# Mutations on a nanobody against a DUF4397 domain protein

The target is a DUF4397 domain-containing protein from Flavobacteriaceae, and the binder is a nanobody. Structures and outcomes alike are computed, not measured in a laboratory. Both chains are numbered sequentially from the first residue shown.

Target sequence: MKTKIMNKFINGFLIAASALALLSCDNNNIDPFGSAKLKVVNAAPNSGSQRFALANIPYISDLDFLDSSVSYLTVSSGNDLIAQYRDENDNDKYAEAKFNLDDDQNYTVYLTGESRDEAAVRLYQDNLSAPASGKAKIKFIHLSGGAPSSLTFSDDKGTVLTSNLERYNQSGYTEINAGSLTIQVNGAGQSQILATLESEEFTAGKIYTVYLIGSTSSTLSIHTITHN

Starting binder sequence: QVQLVQSGGGLVQAGGSLRLSCAASVRDLKIDFGGWYRQAPGKQRELVADIDKDDKTNYADSGKGRFTISRDNAKNTVYLQMNRLKPEDTAVYYCHAFFDRKGSPAAWGQGTQVTVSS

Here is the predicted structure of the unmutated complex.
């Protein structure tokens, strides 16, 4: 294979890095002196109860759909670490992916997809710096295969919270006043409301992720994670 | 809060046997999934064996055919029987468990030294 062909494909496939990780040999290059903080989420309908391991070390079990670790788990930092969900009923691998976790950083990992064949493991870095007094802060993640590729999240008064959020990306953080908020999602530039999170409470000083899942237009739903 | 208390281990000659025990210190939290890991100096912690709620076992290649994991639900205890020990089995052995509750973080025992002399 010629080096020129490999270089062109590498530059064009940032998203394909996840697919390449699935085809690579197992590595688990643990940093012996570092650690990261990891919150673990099962956002996969029909996945049953899941166990999670990183670099072959088990960290948490009995995660049903929409369950998450209560707090951040202290895990190894390092390169090419295999994050793995396993089905508790048969102890078979459900989904895995390789990630680099930097020392002293905070992450959340999600199991997504509505079936084992669609299942994917996705990792996002968190920023846990406190919001301004009287505020909460939120970010959004597009975890849906069935929604439009680009999204706008708004409240029910028409205030845009984030726009042009592309599939499988996360937004920046938005600070909001503490209190109840109804959040709606549309395809970018479209008026049809695709899903609604009704009257969700956002507490001052707290940090949240709001995410959209659903493999079809009829299974879309919005959910939240509290990070602190 | 919840602790796993290990017993067994020690010094043994090559070819000998040891049995490791791992018991939950709190009676009302039942072990749902149990396992044994080991760590030699300068090496990463590695799986030795695990056992699920249905007694399905899984063994790492290094101990397959020599090691047996089992559990006693009445005692809330997981065991590792190690036969035909080799010097390369020398390590600190850690048990781990998940308890029968939602979102249970892994519990770990304190570690037990196993030393196999040649």
């Amino acid at each position: 294979m010629k080096t020129k062909i490999m270089n062109k494909f590498i530059n064009g496939f940032l998203i394909a890095a996840s697919a390449l990780a699935l085809l690579s040999c197992d590595n688990n290059n643990i940093d012996p002196f570092g650690s990261a903080k990891l919150k673990v989420v099962n956002a996969a309908p029909n996945s049953g109860s899941q166990r999670f391991a990183l670099a072959n070390i088990p960290y948490i079990s009995d995660l049903d759909f929409l369950d998450s670790s209560v707090s951040y788990l202290t895990v190894s930092s390092g390169n090419d670490l295999i994050a793995q969900y396993r089905d508790e009923n048969d102890n078979d691998k459900y989904a895995e992916a390789k990630f680099n976790l930097d020392d002293d950083q905070n992450y959340t990992v999600y199991l997504t997809g509505e079936s084992r064949d669609e299942a994917a493991v996705r990792l996002y870095q968190d920023n846990l710096s406190a919001p301004a007094s009287g505020k909460a802060k939120i970010k959004f993640i597009h975890l849906s295969g069935g929604a439009p590729s680009s999204l706008t999240f708004s409240d029910d008064k028409g205030t845009v919270l984030t726009s042009n959020l592309e599939r499988y990306n996360q937004s920046g953080y938005t600070e909001i006043n503490a209190g109840s908020l109804t959040i709606q999602v549309n395809g970018a530039g479209q008026s049809q409301i695709l899903a609604t999170l009704e009257s969700e409470e956002f507490t001052a000083g707290k940090i949240y992720t709001v995410y959209l899942i659903g493999s079809t237009s009829s299974t879309l739903s919005i959910h939240t994670i509290t990070h602190n | 809060q919840v602790q796993l208390v290990q017993s067994g281990g020690g010094l043994v000659q090559a070819g000998g046997s040891l049995r490791l025990s791992c018991a939950a210190s709190v009676r009302d939290l039942k072990i749902d999934f149990g396992g044994w890991y080991r760590q030699a100096p300068g090496k990463q912690r590695e799986l030795v064996a695990d056992i699920d709620k249905d007694d399905k076992t899984n063994y790492a290649d290094s101990g397959k055919g020599r090691f047996t994991i089992s559990r006693d639900n009445a005692k809330n205890t997981v065991y590792l029987q190690m036969n035909r020990l080799k010097p390369e089995d020398t390590a600190v052995y850690y048990c781990h468990a998940f308890f029968d509750r939602k979102g249970s973080p892994a519990a770990w025992g304190q570690g037990t030294q196993v030393t196999v002399s040649s």

## The site

The nanobody sits on a stretch of target strand running from Ile57 to Leu63, with target Arg51 on one side and the acidic residues Asp62, Asp64, Asp67 and Glu88 nearby. The binder's CDR3 supplies most of the contacts. Its residues 103, 104 and 106 pair backbone to backbone with target residues 59 to 62, while Phe98 lies across Arg51 and residues 58 to 61. Framework residues Tyr37, Gln44, Arg45 and Trp108 add contacts around Asn28, Ile30 and residues 56 to 58.

Each trial changes the best design so far, called the reference.

## Trial 1: p.Arg101Gly/p.Ser104Gln

In CDR3, binder Arg101 lightly touches target Asp62, and Ser104 pairs through its backbone with target Ser61. What happens when Arg101 becomes Gly and Ser104 becomes Gln?

Result: The pair is expected to hurt binding badly, so the reference stays. Gln104 only grazes target Tyr59, Ile60, Ser61 and Val70, and binder Tyr37 no longer packs on target Ile57. The lost backbone pairing at 104 is a likely cost, though the two mutations are not separated.

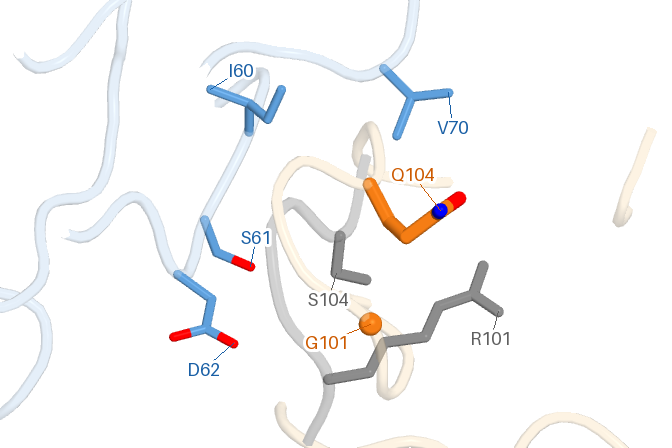
Close-up of p.Arg101Gly/p.Ser104Gln near target Ile60, Ser61, Asp62 and Val70, with the old side chains gray, the new ones orange and the target's residues blue. Each close-up shows one of several predicted models, with close polar atoms joined by dashes; some don't hold up in repeat predictions, and the text doesn't count them.

## Trial 2: p.Lys56Ser/p.Ser104Val

Binder Lys56, in CDR2, lightly touches target Asp90 and Asp92. Ser104 still has its backbone bond to target Ser61. How does the design fare with Ser at 56 and Val at 104?

Result: This version comes out far behind in the prediction, and the reference is unchanged. Neither new residue is placed reliably in the model, so the contacts cannot explain the drop.

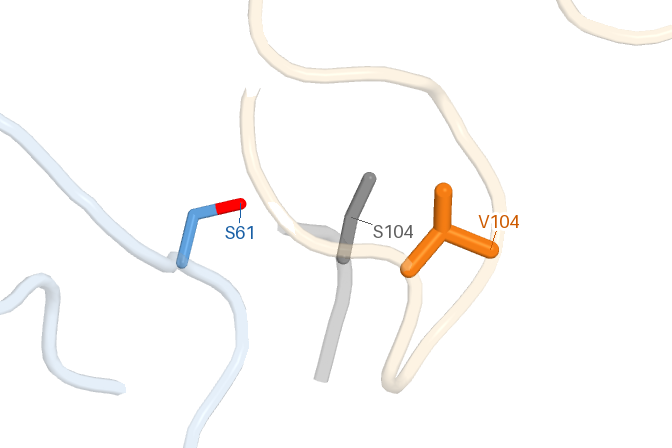
Close-up of p.Ser104Val near target Ser61.

## Trial 3: p.Lys56Asn/p.Ser104Val

The same two positions change, from the same starting contacts, but residue 56 now becomes Asn. Does the amide side chain alter the picture?

Result: Again a much poorer predicted binder, and again the reference stays. The model is unsure where Asn56 and Val104 sit. Val104 is common to both trials, but neither tests it alone, so the blame remains open.

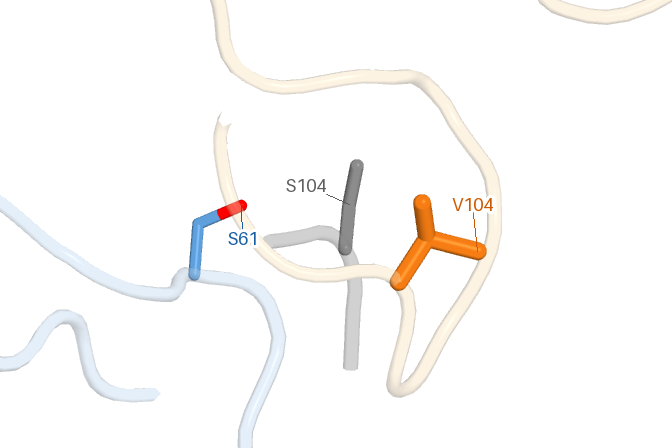
Close-up of p.Ser104Val, from the trial with p.Lys56Asn, near target Ser61.

## Trial 4: p.Asp52Pro/p.Pro105Ser

Binder Asp52, in CDR2, lightly touches target Arg51. Pro105, in CDR3, brushes target Tyr59 and Ile60. What do Pro at 52 and Ser at 105 do?

Result: The change is predicted to be very harmful and is not kept. Pro52 packs on target Asp90, and binder Asp54 gains a backbone pairing with target Asn89 and packing on Asp90. Ser105 still touches its neighbors only lightly, now including target Leu73. Losing a negative charge near Arg51 may cost something, but the contacts gained do not account for so large a fall.

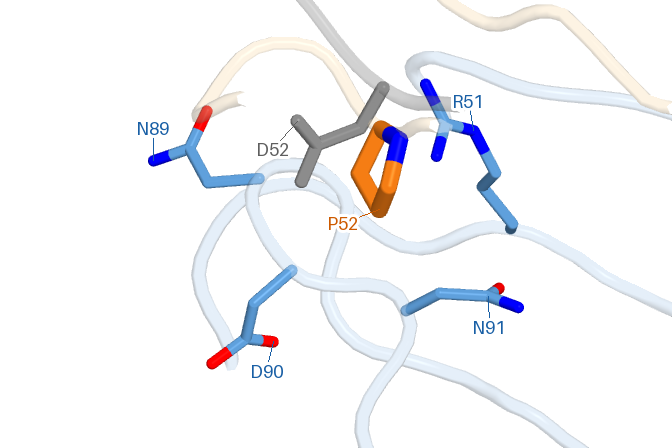
Close-up of p.Asp52Pro near target Arg51, Asn89, Asp90 and Asn91.

## Trial 5: p.Gly103Leu/p.Ser104Arg

Binder Gly103 pairs through its backbone with target Ser61 and Asp62, and Ser104 does so with Ser61. Can larger side chains, Leu and Arg, work here?

Result: The design comes out plainly behind in the prediction, so the reference holds. Leu103 packs on target Leu63 and Asp67, while Arg104 only skims Ile60 and Ser61. The backbone bonds at both positions disappear, which probably outweighs the added packing.

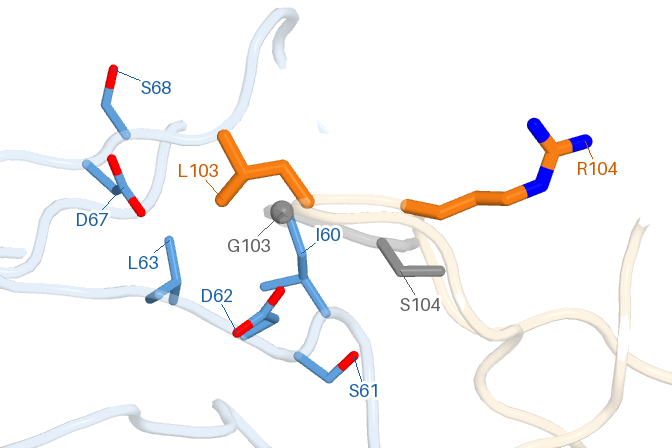
Close-up of p.Gly103Leu/p.Ser104Arg near target residues Ile60 to Leu63, Asp67 and Ser68.

## Trial 6: p.Asp32Lys

Binder Asp32, in CDR1, lies close to target Glu88, and both are negatively charged. What follows when Asp32 becomes Lys?

Result: This is a better predicted binder, by a plain margin, and p.Asp32Lys is carried forward into the reference. Lys32 forms salt bridges with target Asp62 and Glu88 and packs on Glu88. The likely reason is charge: repulsion gives way to attraction.

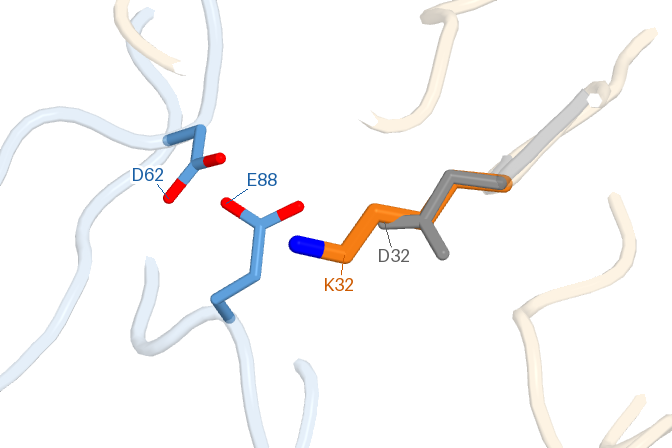
Close-up of p.Asp32Lys near target Asp62 and Glu88.

## Trial 7: p.Phe98His/p.Arg101Tyr

Binder Phe98 packs on target Arg51, Pro58, Tyr59, Ile60 and Ser61. Arg101 lightly touches Asp62. How does the interface respond to His at 98 and Tyr at 101?

Result: The pair is expected to hurt a great deal, and the reference stays. His98 packs only on target Ile60 and Ser61, with a hydrogen bond to Ser61, while Tyr101 still just touches Asp62. Binder Lys32 also loses its salt bridge to Asp62. His is smaller and more polar than Phe, so it probably covers this surface less well, though Tyr101 could contribute.

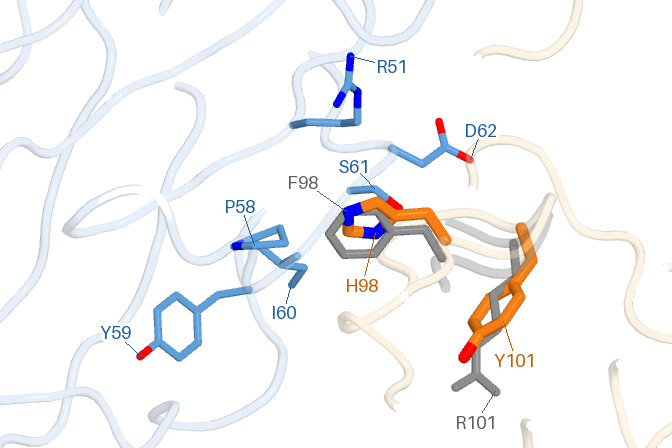
Close-up of p.Phe98His/p.Arg101Tyr near target Arg51 and residues Pro58 to Asp62.

## Trial 8: p.Pro105Ile

Binder Pro105 brushes target Tyr59 and Ile60. Is Ile a match for this spot?

Result: The mutation is expected to help plainly, and p.Pro105Ile joins the reference. Ile105 packs on target Ile60, a sensible meeting of two greasy side chains.

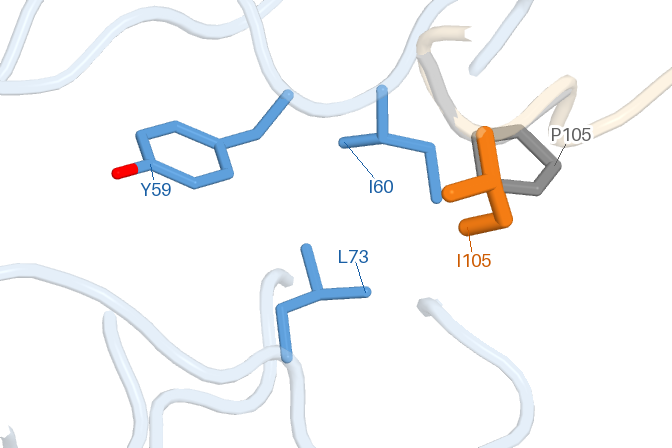
Close-up of p.Pro105Ile near target Tyr59, Ile60 and Leu73.

## Trial 9: p.Phe99Trp

Binder Phe99, next to Phe98 in CDR3, only grazes target Ser61. What does a larger aromatic residue, Trp, do in its place?

Result: The mutant falls far behind in the prediction and is set aside. Trp99 has no steady target contact, and neighboring Phe98 stops packing on target Arg51, even though the Tyr37 side chain gains a hydrogen bond to the backbone of Asn56. The extra bulk may disturb the loop, but the contacts do not prove it.

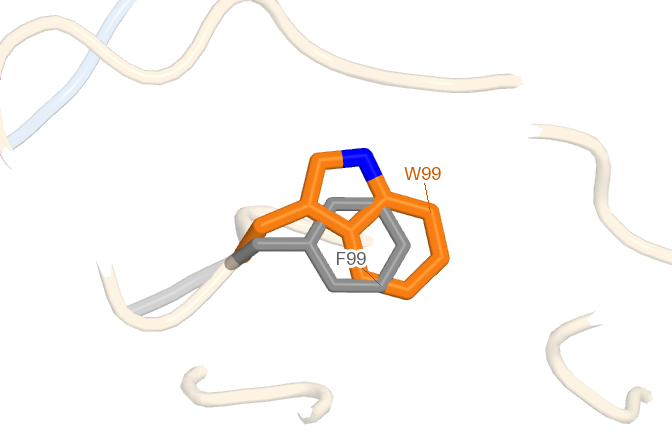
Close-up of p.Phe99Trp, where no target residue is close enough to be drawn.

## Trial 10: p.Lys56Glu/p.Gly103Asn

Binder Lys56 lightly touches target Asp90, and Gly103 has its backbone bonds to target Ser61 and Asp62. What happens with Glu at 56 and Asn at 103?

Result: The double mutant comes out plainly ahead in the prediction, and both mutations are carried forward. Glu56 makes no steady contact. Asn103 keeps the backbone bonds and adds packing on target Asp67, where a polar side chain plausibly fits. The two changes are never tested apart, so the credit is shared.

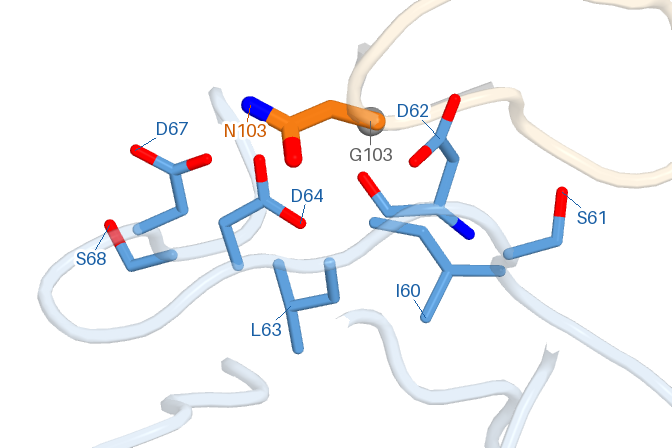
Close-up of p.Gly103Asn near target residues Ile60 to Asp64, Asp67 and Ser68.

## Trial 11: p.Phe33Gly

Binder Phe33, in CDR1, packs on target Arg51. How much does the design depend on that side chain?

Result: Gly is a plainly poorer predicted choice, so the reference stands. Gly33 has no steady target contact. Lys32 gains a hydrogen bond to target Ser61 but no longer packs on Glu88. The simplest inference is that Gly has no side chain with which to cover Arg51.

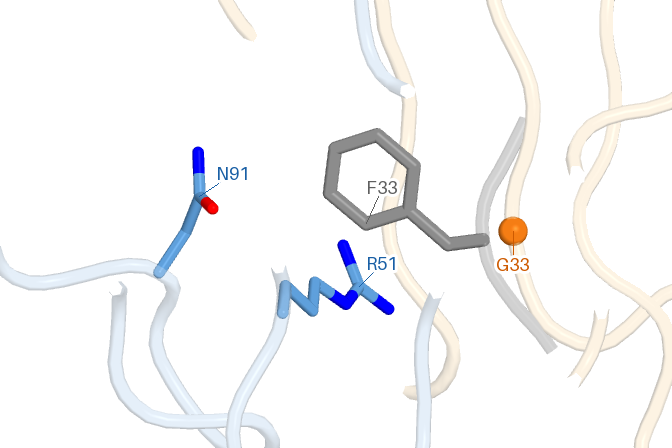
Close-up of p.Phe33Gly near target Arg51 and Asn91.

## Trial 12: p.Lys32Asn

In the reference, binder Lys32 packs on target Glu88 and forms a salt bridge with it. Would neutral Asn serve as well?

Result: The prediction is plainly worse, and Lys32 stays. Asn32 keeps a hydrogen bond to Glu88, and binder Lys102 gains a salt bridge with target Asp64. Even so, the positive charge facing Glu88 is gone, which is the likely loss.

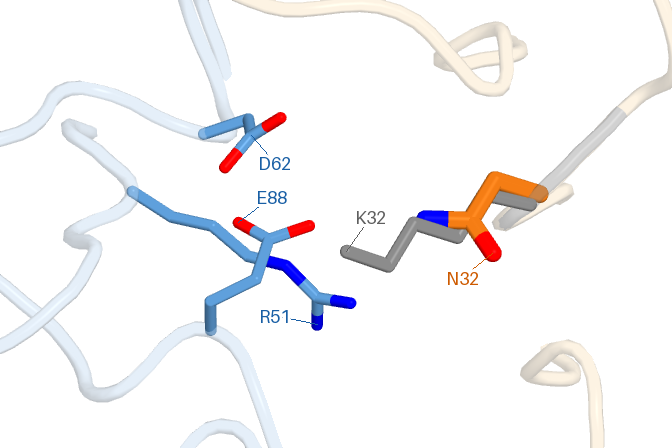
Close-up of p.Lys32Asn near target Arg51, Asp62 and Glu88.

## Trial 13: p.Phe33Leu

Phe33 again, packing on target Arg51, but this time it becomes Leu. Does the position need an aromatic ring?

Result: The swap is predicted to be harmless, about level with the reference, which is kept. Leu33 touches Arg51 only lightly, and some packing by Tyr37 and Phe98 is lost. Leu retains the hydrophobic bulk that Gly lacks, which may be why it is tolerated.

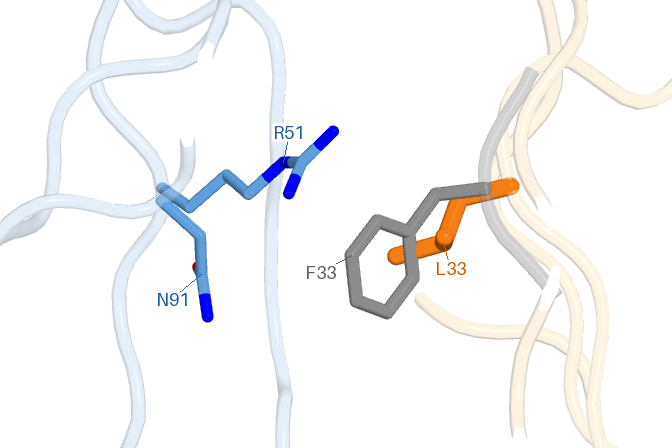
Close-up of p.Phe33Leu near target Arg51 and Asn91.

## Trial 14: p.Phe98Tyr

Binder Phe98 packs on target Arg51 and residues 58 to 61. What does a hydroxyl group on the ring change?

Result: Almost nothing in the overall prediction, so Phe98 remains. Tyr98 still packs on Arg51, Pro58, Ile60 and Ser61, and its side chain hydrogen-bonds to the backbone of Tyr59 and Ile60. The retained aromatic ring probably explains the tolerance; why the new bonds bring no gain is unclear.

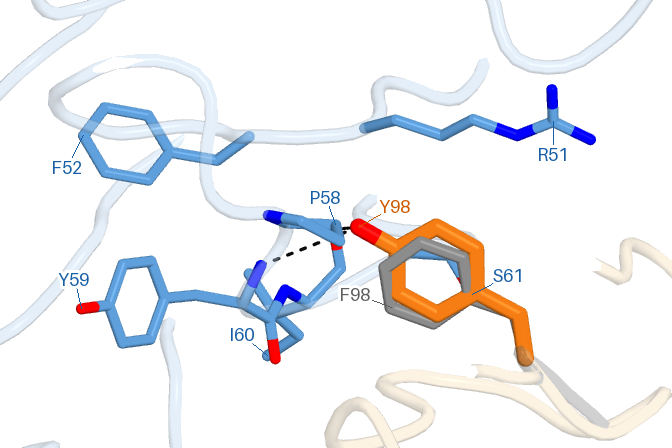
Close-up of p.Phe98Tyr near target Arg51, Phe52 and residues Pro58 to Ser61.

## Trial 15: p.Arg101Ala/p.Lys102Phe

Binder Arg101 lightly touches target Asp62, and Lys102 forms a salt bridge with target Asp67. What if they become Ala and Phe?

Result: The pair is expected to hurt plainly and is not adopted. Ala101 still grazes Asp62, and Phe102 only skims Ser61, Asp62 and Asp64. Binder Asp52 gains a salt bridge with target Arg51, but two positive charges facing an acidic patch are gone, a likely cost that cannot be divided between them.

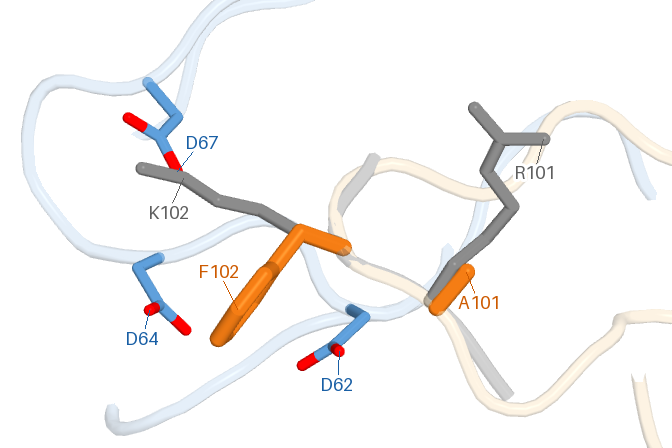
Close-up of p.Arg101Ala/p.Lys102Phe near target Asp62, Asp64 and Asp67.

## Trial 16: p.Phe98Leu

Phe98 has the same broad contacts as before. Can Leu, greasy but not aromatic, take its place?

Result: Leu is a far poorer predicted choice, and the reference stays. Leu98 packs on target Arg51, Ile60 and Ser61 but not on Pro58 or Tyr59. Lys102 gains contact with Asp64, yet packing by Lys32 and Tyr37 weakens and the bond from Gln44 to Asn28 is lost. With Tyr tolerated and Leu not, the aromatic ring seems to matter.

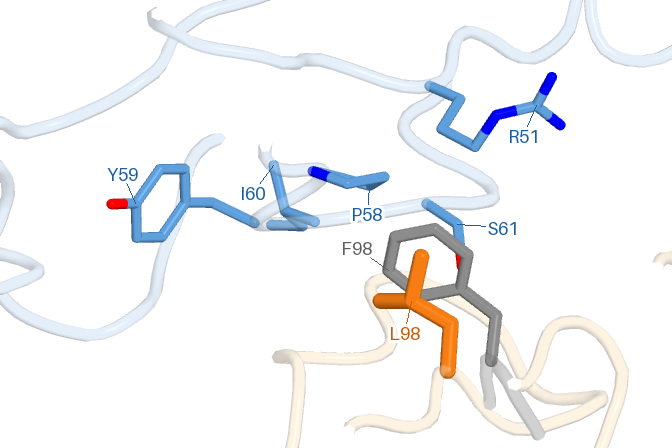
Close-up of p.Phe98Leu near target Arg51 and residues Pro58 to Ser61.

## The best design

The best design carries p.Asp32Lys/p.Lys56Glu/p.Gly103Asn/p.Pro105Ile and is predicted to be a far better binder than the start.

Final binder sequence: QVQLVQSGGGLVQAGGSLRLSCAASVRDLKIKFGGWYRQAPGKQRELVADIDKDDETNYADSGKGRFTISRDNAKNTVYLQMNRLKPEDTAVYYCHAFFDRKNSIAAWGQGTQVTVSS

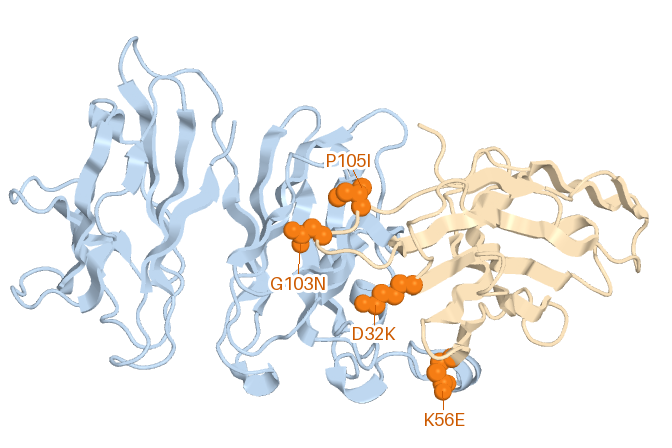
The whole final complex, with the target pale blue, the binder pale orange and the side chains that differ from the start shown as orange spheres.

## What this target wants from a binder

The predictions favor an aromatic residue at binder position 98, lying across target Arg51 and residues 58 to 61: Phe and Tyr rank alike, while Leu falls far behind. Position 33 wants hydrophobic bulk beside Arg51, with Phe or Leu serving and Gly falling short.

Near the target's acidic residues, they favor positive charge. Lys32 facing Glu88 outranks both Asp and Asn. Lys102 facing Asp67 looks worth keeping, though it was replaced only together with Arg101.

Along the strand, a hydrophobic residue suits position 105, where Ile packs on Ile60. Asn at 103 keeps the backbone pairing, but its benefit is tied to Glu56. Ser104 is best left alone: every design that replaced it fell behind, always alongside another mutation. Phe99 should also stay, since Trp is predicted to be very harmful there.

What to avoid, then, is negative charge facing Glu88, loss of the ring at 98, and changes that break the backbone pairing at 103 and 104.